User: The surface of interest is a mostly helical face of a carrier domain-containing protein from Paenibacillaceae, greasy in the middle and edged with acidic residues. An antibody Fv covers it with both chains. Residues are numbered sequentially along each chain.
Target: MEIKTDAKSAAVETFIRQVCKEKMNVEVPDRVDPSHPIEQAFELDSISMFELIVNLEEEYGIRIADAEVEQVGNMNLVELASYLERRQASG
Starting design, heavy chain then light chain: VH: QVHLEESGGGLVKPGGSLRLSCVASGFTFSDYDMSWIRQAPGKGLEWLSYITGRRNRTSNADSMKGRFTISRDNARSSLYLQVHSLRVEDTAVYYCARAFNDYWVSLFAGDHWGQGTLVTVSS VL: QSALTQPPSASGTPGQRVTISCSGSSSNTRLLFVHWYQQLPGTAPKLLIYSNDKRPSGVPDRFSGSRSGTSASLAISGLRSEDEADYYCAALVRHPTTGVFGTGTKVTVL

This is the structural model for those sequences.
Amino acid sequence: MEIKTDAKSAAVETFIRQVCKEKMNVEVPDRVDPSHPIEQAFELDSISMFELIVNLEEEYGIRIADAEVEQVGNMNLVELASYLERRQASG
Amino acid sequence: QVHLEESGGGLVKPGGSLRLSCVASGFTFSDYDMSWIRQAPGKGLEWLSYITGRRNRTSNADSMKGRFTISRDNARSSLYLQVHSLRVEDTAVYYCARAFNDYWVSLFAGDHWGQGTLVTVSS
Amino acid sequence: QSALTQPPSASGTPGQRVTISCSGSSSNTRLLFVHWYQQLPGTAPKLLIYSNDKRPSGVPDRFSGSRSGTSASLAISGLRSEDEADYYCAALVRHPTTGVFGTGTKVTVL
Repeated sequence: MEIKTDAKSAAVETFIRQVCKEKMNVEVPDRVDPSHPIEQAFELDSISMFELIVNLEEEYGIRIADAEVEQVGNMNLVELASYLERRQASG
Repeated sequence: QVHLEESGGGLVKPGGSLRLSCVASGFTFSDYDMSWIRQAPGKGLEWLSYITGRRNRTSNADSMKGRFTISRDNARSSLYLQVHSLRVEDTAVYYCARAFNDYWVSLFAGDHWGQGTLVTVSS
Repeated sequence: QSALTQPPSASGTPGQRVTISCSGSSSNTRLLFVHWYQQLPGTAPKLLIYSNDKRPSGVPDRFSGSRSGTSASLAISGLRSEDEADYYCAALVRHPTTGVFGTGTKVTVL
């Protein structure tokens, strides 16, 4: 079964590519499998993955709870988009 | 068997330079992040520098800014620390350590350490 | 610069449980992926706990780690004389992205 990227997942993917290129100077694959964890899909090393987490917090105006950091790092693109949407919506 | 062996320490005058080496065996070196840590006599551990196996991304402690350069040669299974402008307070045992292979969640976790190499900075 | 704070010493008698705390020095020091090391006199450190509560192969289950709020803890159950050593926590700090060691705790078995 193929996982489709919706508009929110596509926006998150675009942001990740932008951050990698502009803030981290990291090359990422031209295409990603949206079913794989973000680290694997974008071929990020450990430092880049941590820096991405920090940039996600800033962009989406959220703080990822310390207990959730490992879980978030293991999310695929669809799961991450849903997580970010939920965290922005909670008040 | 995982083995790390540091070398290149010794007695150096203030202002001098050294190149510390760490030769690895018993594992696929390029798959692992590596660190340098030091310990001054009678003191605690001080993390110095970290280098990833992929893309050779580095992170250095602020105290080492501009004076220490970490590098690796994956073909030779070797990790290096180039140290410039040495000061008396840089006197320490220098350890290399391999990061645990649970990748990003093991960031800065050293599961195997070398025996250390002593650097003494004295006139 | 921002060392993690540990008590300078802890003690117990054989069979007791000893706990060692680890906390950041300021409110902006987040404890991510806390690791614990044992250092016997004259030796290199040995990894006891990684990523808060995970034990490497070969480490006895009487060593355990936990994290709650902004602090972390190492517990040594069934204390033995061979546990007399220095213990260090280590963690990732976010600003800037670096690793940092705790100040160290000397454990004495009475």
What holds the two together at the outset?

Expert: Structures and binding effects here are all computed estimates, which only experiments could confirm. In the model, heavy-chain W104 spans the greasy centre, touching the target's M49, F50, I53 and V69. Heavy-chain R55 and R57 reach the target's E27 backbone and E51, while light-chain R30 pairs with the target's E57 and D66. Light-chain L32, L92 and R94 lie against F50.

User: Take heavy-chain R54H + R55D + R57N in CDR-H2 with light-chain R94F in CDR-L3. Assess whether this mutant is likely to gain or lose affinity for the target.

Expert: Likely to lose affinity, and the predicted drop is large. The current lead stays the starting design. There, R55 hydrogen-bonds to the backbone of the target's E27, R57 bonds to S48 and forms a salt bridge with E51, and R94 lies over F50 and V54. R54 makes only slight contact. The mutant has no reliable modelled pose, so no new contacts can be read. A plausible reason is the loss of positive charge beside an acidic surface, though the four substitutions can't be separated.

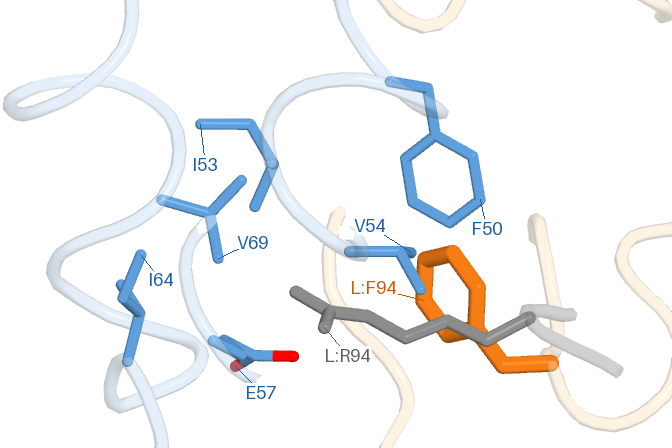
Light-chain R94F, old side chain gray and new one orange, laid onto the earlier design's pose beside the target's F50, V54 and E57 in blue. Dashes in these pictures mark polar contacts in a single prediction; some don't hold up in repeat predictions, and the text doesn't count them.

User: Next, heavy-chain R55S + R57E with light-chain L92R, again in CDR-H2 and CDR-L3. Assess whether this damages binding to the target.

Expert: It does; predicted binding suffers badly, and the current lead is unchanged. R55 gives up its arginine, which held the target's E27 backbone, and R57 gives up the one paired with E51. L92, a greasy contact for F50, becomes charged. The model again settles on no dependable pose. One likely problem is that a glutamate at 57 would bring negative charge towards the target's own E51, but the result belongs to all three substitutions together.

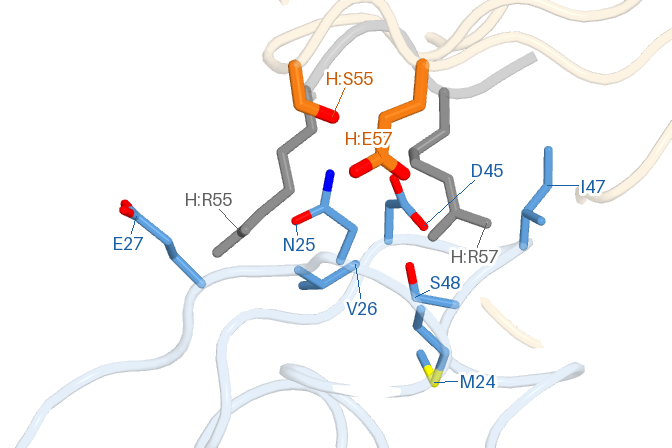
Heavy-chain R57E and R55S laid onto the earlier design's pose, with the target's E27, D45 and S48 among the residues drawn.

User: Now heavy-chain R54K with light-chain L92N + V93I. Should I expect this to leave binding to the target intact, or change it?

Expert: Change it, much for the worse by the prediction, so the current lead stands. R54 only grazes the target's E43, L44 and D45, and lysine keeps its charge. V93 likewise has just a light contact with F50. L92 has more to lose: its greasy side chain rests on F50, and polar asparagine probably suits that spot poorly. Still, the mutant has no trustworthy pose, and its contacts can't explain so large a drop.

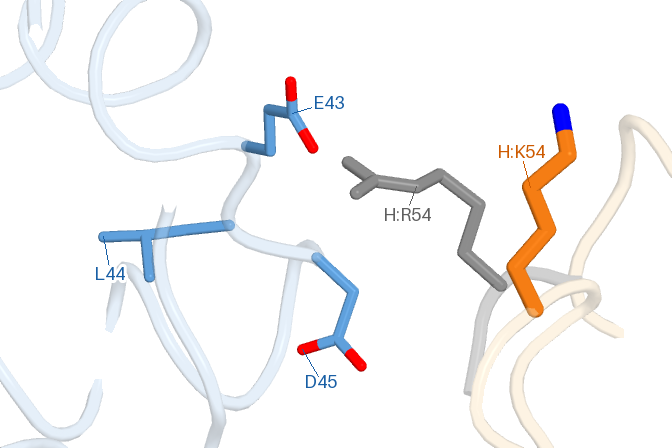
Heavy-chain R54K laid onto the earlier design's pose, near the target's E43, L44 and D45.

User: Consider heavy-chain Y103G + V105I in CDR-H3 with light-chain T97I in CDR-L3. Is this mutant likely to gain or lose affinity for the target?

Expert: Likely to gain affinity, and all three substitutions enter the current lead. G103 loses the contact Y103 had with the target's E39, while I105 stays against E70 as V105 did. I97 keeps T97's contact with F50 and adds one with E51; heavy-chain L107 also reaches F50. The larger, greasier isoleucine at 97 may help cover F50, but nothing isolates it from the other two.

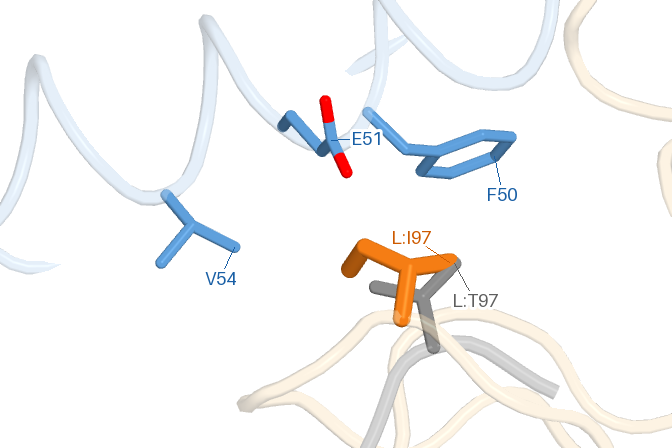
Light-chain T97I beside the target's F50, E51 and V54.

User: From that lead, try heavy-chain T52K + R54G with light-chain L31M + R94L. Does this damage binding to the target?

Expert: It does; predicted binding is plainly weaker, and the current lead is kept. K52 still touches the target's D45 but loses T52's hydrogen bond to it and its contact with I47. L94 stays on V54 but can't replace R94's salt bridge with E58, a loss of charge pairing that may contribute. G54 and M31 drop only slight contacts. Hydrogen bonds from heavy-chain D33, R55 and R57 to the target also disappear, so the blame can't be assigned to one substitution.

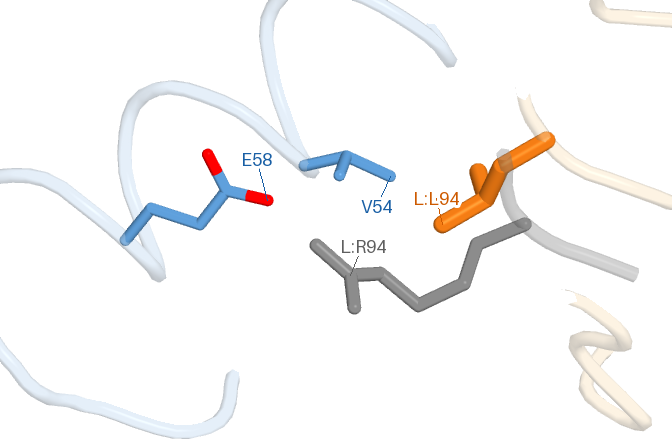
Light-chain R94L beside the target's V54 and E58.

User: What about four heavy-chain substitutions, D33H + R55Y + W104V + L107Q, spread over all three CDRs? Should I expect binding to the target to stay intact, or to change?

Expert: To change, far for the worse in the prediction; the current lead is not replaced. D33 hydrogen-bonds to the target's S46, and R55 pairs with E43 as well as holding the E27 backbone. W104 covers a broad patch from E39 through F50 to V69, and L107 rests on S46, I47 and F50. The mutant yields no dependable pose. Valine is probably too small to fill tryptophan's place, but all four sites are contacts and their shares are unknown.

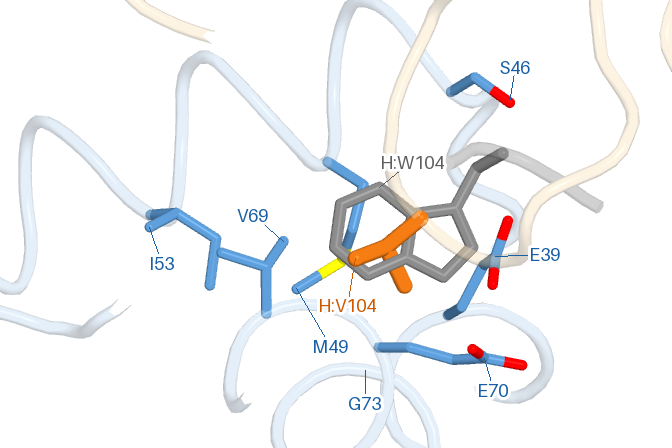
Heavy-chain W104V beside the target's E39, M49, I53 and V69.

User: In CDR-L1, take light-chain L31I + L32Y. Assess whether this mutant is likely to gain or lose affinity for the target.

Expert: Likely to gain affinity, so both substitutions join the current lead. Y32 keeps L32's contact with the target's F50 and adds a hydrogen bond to E57. I31 loses only a faint touch on D66, and neighbouring light-chain F33 gives up its contact with F50. Tyrosine may suit this spot because it offers both an aromatic ring and a polar group, though the pair was changed together.

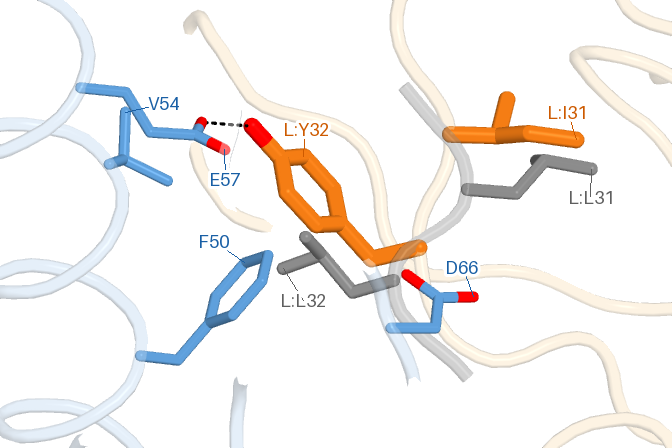
Light-chain L32Y and L31I near the target's F50, V54, E57 and D66.

User: Back in CDR-H2, consider heavy-chain T52S + T58R. Does this damage binding to the target?

Expert: It does; binding is predicted to be weaker, and the current lead holds. S52 still meets the target's D45 but loses T52's hydrogen bond there and its contact with I47, perhaps because serine lacks threonine's methyl group. R58 finds no steady partner. Elsewhere, D33 and R55 lose hydrogen bonds to S46 and the E27 backbone, and heavy-chain D102 comes near the like-charged E70. Either substitution could be involved.

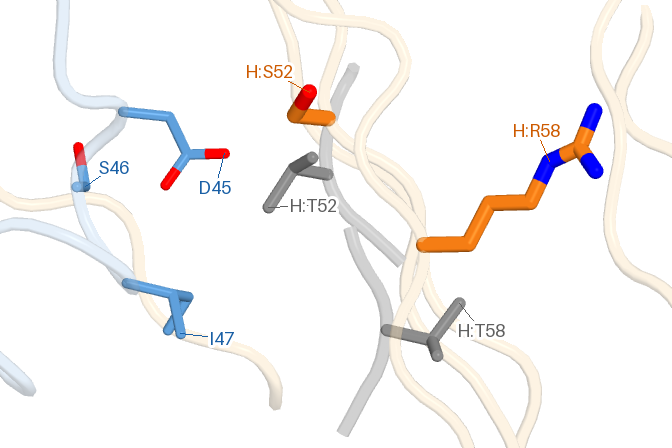
Heavy-chain T52S and T58R near the target's D45, S46 and I47.

User: Now heavy-chain G53S + R54Y in CDR-H2 and D102G + G103R in CDR-H3. Should I expect these to leave binding to the target intact, or change it?

Expert: Change it, for the better by the prediction, and all four enter the current lead. Y54 rests firmly on the target's E43, L44 and D45, where R54 had only a light touch. R103 forms a salt bridge with E70, which glycine couldn't; adding positive charge opposite that glutamate is a likely benefit. Positions 53 and 102 touch nothing on the target before or after. R55 also regains its salt bridge with E43, while T52 loses its hydrogen bond to D45. The gain belongs to the set.

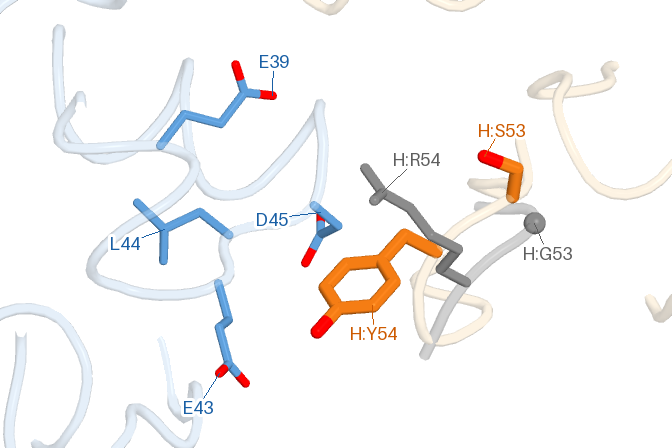
Heavy-chain R54Y and G53S near the target's E39, E43, L44 and D45.

User: Try heavy-chain R55I + L107F with light-chain F33H. Is this mutant likely to gain or lose affinity for the target?

Expert: Likely to lose affinity, by a wide predicted margin, so the current lead stays. R55 holds the target's E27 backbone and pairs with E43, neither of which isoleucine's uncharged, greasy side chain can do. L107 touches S46, I47 and F50, and F33 lies against F50, D66 and V69. With no reliable pose for the mutant, the fate of those last two contacts is unknown, as is each substitution's share.

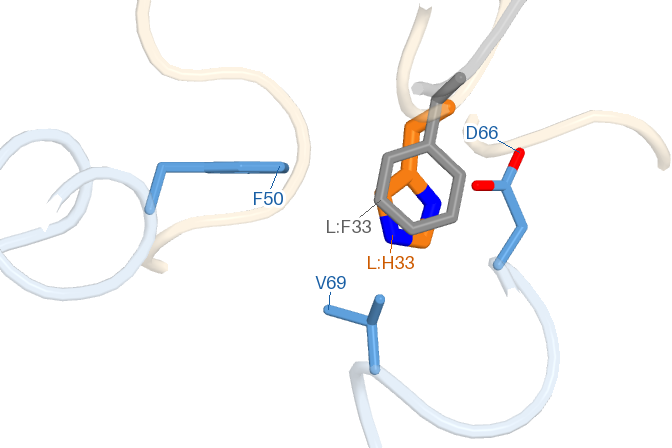
Light-chain F33H near the target's F50, D66 and V69.

User: Next, heavy-chain T52S with light-chain Y32K. Assess whether this damages binding to the target.

Expert: It does; predicted binding falls, and the current lead is unchanged. S52 keeps just a light touch on the target's D45 and S46, losing I47. K32 looks good in isolation: it stays on F50, forms salt bridges with E57 and D66, and bonds to the I64 backbone. But light-chain R30 loses its own links to D66 and I64, so the new positive charge may duplicate work already being done. The two substitutions' effects remain tangled.

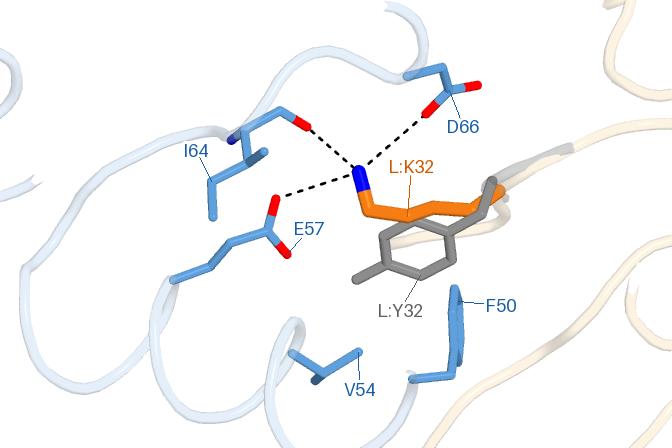
Light-chain Y32K near the target's F50, E57, I64 and D66.

User: Consider heavy-chain Y54R + L107P with light-chain I97T. Should I expect binding to the target to stay intact, or to change?

Expert: To change, much for the worse in the prediction; the current lead remains. R54 makes only light contact with the acidic edge where Y54 sat firmly on the target's E43, L44 and D45. P107 keeps I47 but loses S46 and F50, possibly because proline is smaller than leucine. T97 still reaches F50 and E51. Heavy-chain W104 also loses F50, and I105 loses E70. No single substitution can be held responsible.

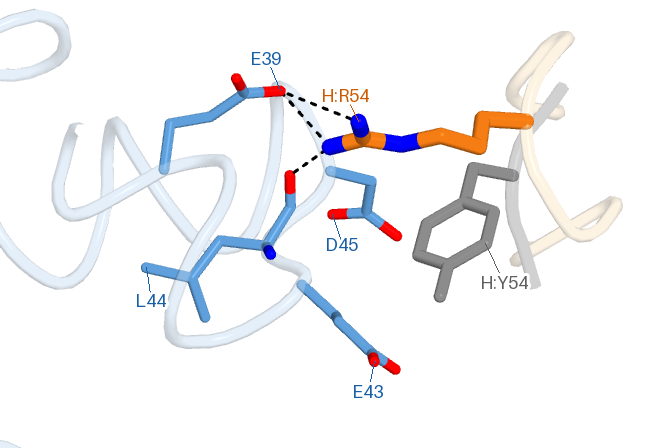
Heavy-chain Y54R near the target's E39, E43, L44 and D45.

User: What of heavy-chain L107I + F108M with light-chain P96R? Assess whether this mutant is likely to gain or lose affinity for the target.

Expert: Likely to gain affinity, and all three become part of the current lead. The contacts don't clearly say why. I107 touches the target's S46 and F50 more lightly than L107 did and loses I47, while positions 108 and 96 meet no target residue before or after. Elsewhere, R55 and R57 gain contact with V26, and light-chain Y32 bonds to the F50 backbone, but R55 loses its salt bridge with E43.

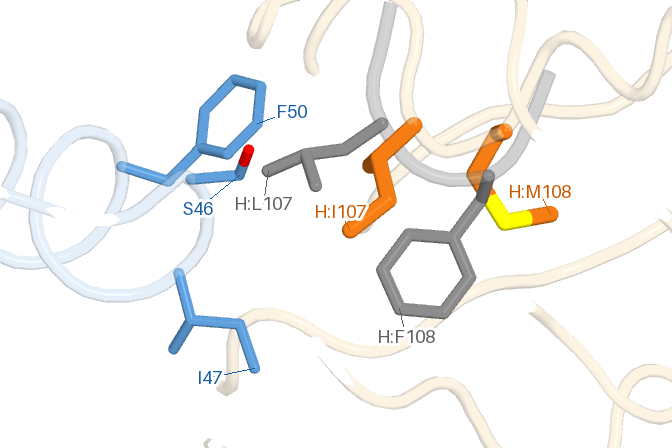
Heavy-chain L107I and F108M near the target's S46, I47 and F50.

User: Now heavy-chain F100K with light-chain H95S. Does this damage binding to the target?

Expert: It doesn't; binding is predicted to stay about the same, and the current lead is kept. Neither position steadily contacts the target, before or after. That distance probably explains why even a change from a greasy ring to a charged lysine matters so little.

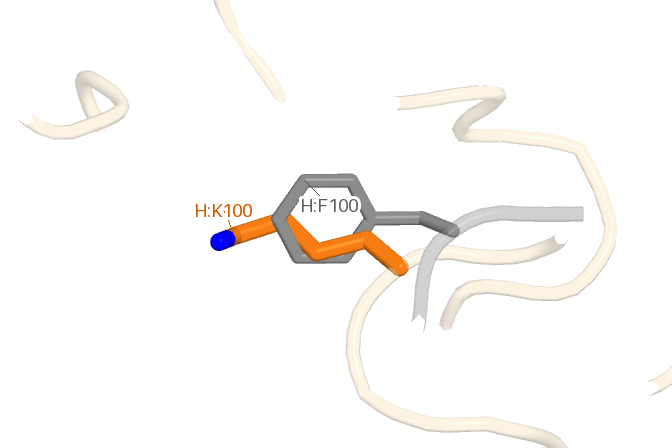
Heavy-chain F100K, with no target residue close enough to be drawn.

User: Take heavy-chain T52V + R55Y + R57Q + I107W. Should I expect these to leave binding to the target intact, or change it?

Expert: Change it, far for the worse by the prediction, leaving the current lead in place. T52 rests on the target's D45 and I47. R55 bonds to the backbones of E27 and E43, and R57 joins S48 and E51 while touching V26. I107 has only light contact. No dependable pose emerges for the mutant. Neither tyrosine nor glutamine carries arginine's positive charge, a likely handicap here, though four substitutions share the result.

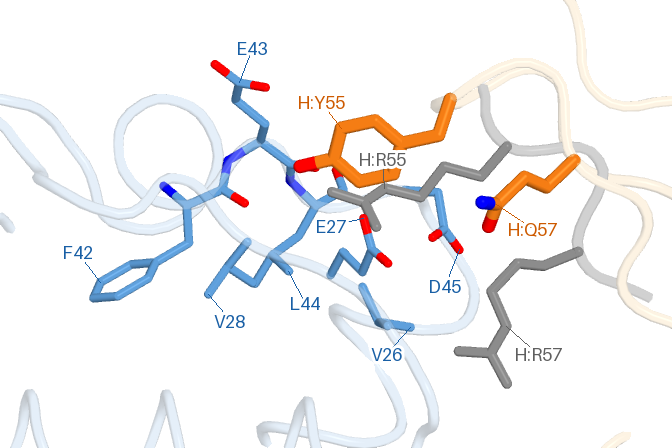
Heavy-chain R57Q and R55Y laid onto the earlier design's pose, near the target's V26, E27, E43 and D45.

User: And heavy-chain Y54R + A99T with light-chain H95S? Is this mutant likely to gain or lose affinity for the target?

Expert: Likely neither; affinity probably holds, and the current lead stays. R54 keeps contact with the target's E43 but loses Y54's hydrogen bond to it and its contact with D45. Positions 99 and 95 don't touch the target. R55 gains a bond to the F42 backbone, while W104 loses one to E39 and Y32 loses one to the F50 backbone. Gains and losses may roughly cancel, with arginine's charge still suiting acidic E43.

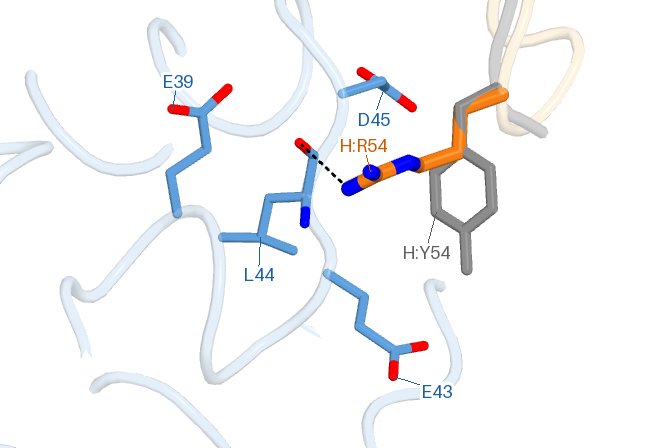
Heavy-chain Y54R near the target's E39, E43, L44 and D45.

User: Which design comes out best overall, and what does this target want from a binder?

Expert: The best is the lead set by heavy-chain L107I + F108M with light-chain P96R, carrying every earlier gain. It is predicted to bind far better than the start.
Final design, heavy chain then light chain: VH: QVHLEESGGGLVKPGGSLRLSCVASGFTFSDYDMSWIRQAPGKGLEWLSYITSYRNRTSNADSMKGRFTISRDNARSSLYLQVHSLRVEDTAVYYCARAFNGRWISIMAGDHWGQGTLVTVSS VL: QSALTQPPSASGTPGQRVTISCSGSSSNTRIYFVHWYQQLPGTAPKLLIYSNDKRPSGVPDRFSGSRSGTSASLAISGLRSEDEADYYCAALVRHRITGVFGTGTKVTVL

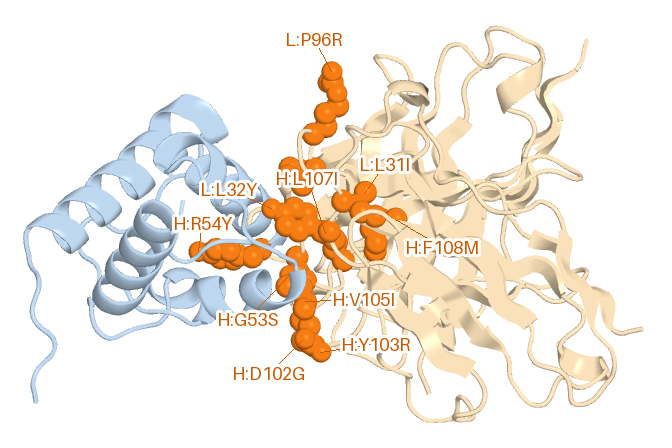
The whole final complex, target pale blue and binder pale orange, with side chains that differ from the start as orange spheres.

The predictions favor positive charge at the acidic edge and greasy or aromatic cover over F50. On the heavy chain, keep arginine at 55 and 57: every replacement tried falls in a losing mutant, though always with other substitutions. Keep T52 too, since lysine, serine and valine all appear in losing sets. Position 54 is more forgiving, as tyrosine and arginine score alike in the final background. R103 gives E70 a partner, W104 covers the centre, and D33 bonds to S46. At 107, leucine or isoleucine serves; glutamine, phenylalanine, proline and tryptophan all sit in badly losing sets.

On the light chain, the predictions favor tyrosine at 32, phenylalanine at 33, leucine at 92, arginine at 94 and isoleucine at 97. Avoid acidic side chains facing the target's glutamates, and polar or charged ones in place of L92. Changes at light-chain 95 and heavy-chain 99 and 100, away from the contact surface, appear to matter little. Most of these lessons come from combined substitutions, so single changes would be the fairest next test.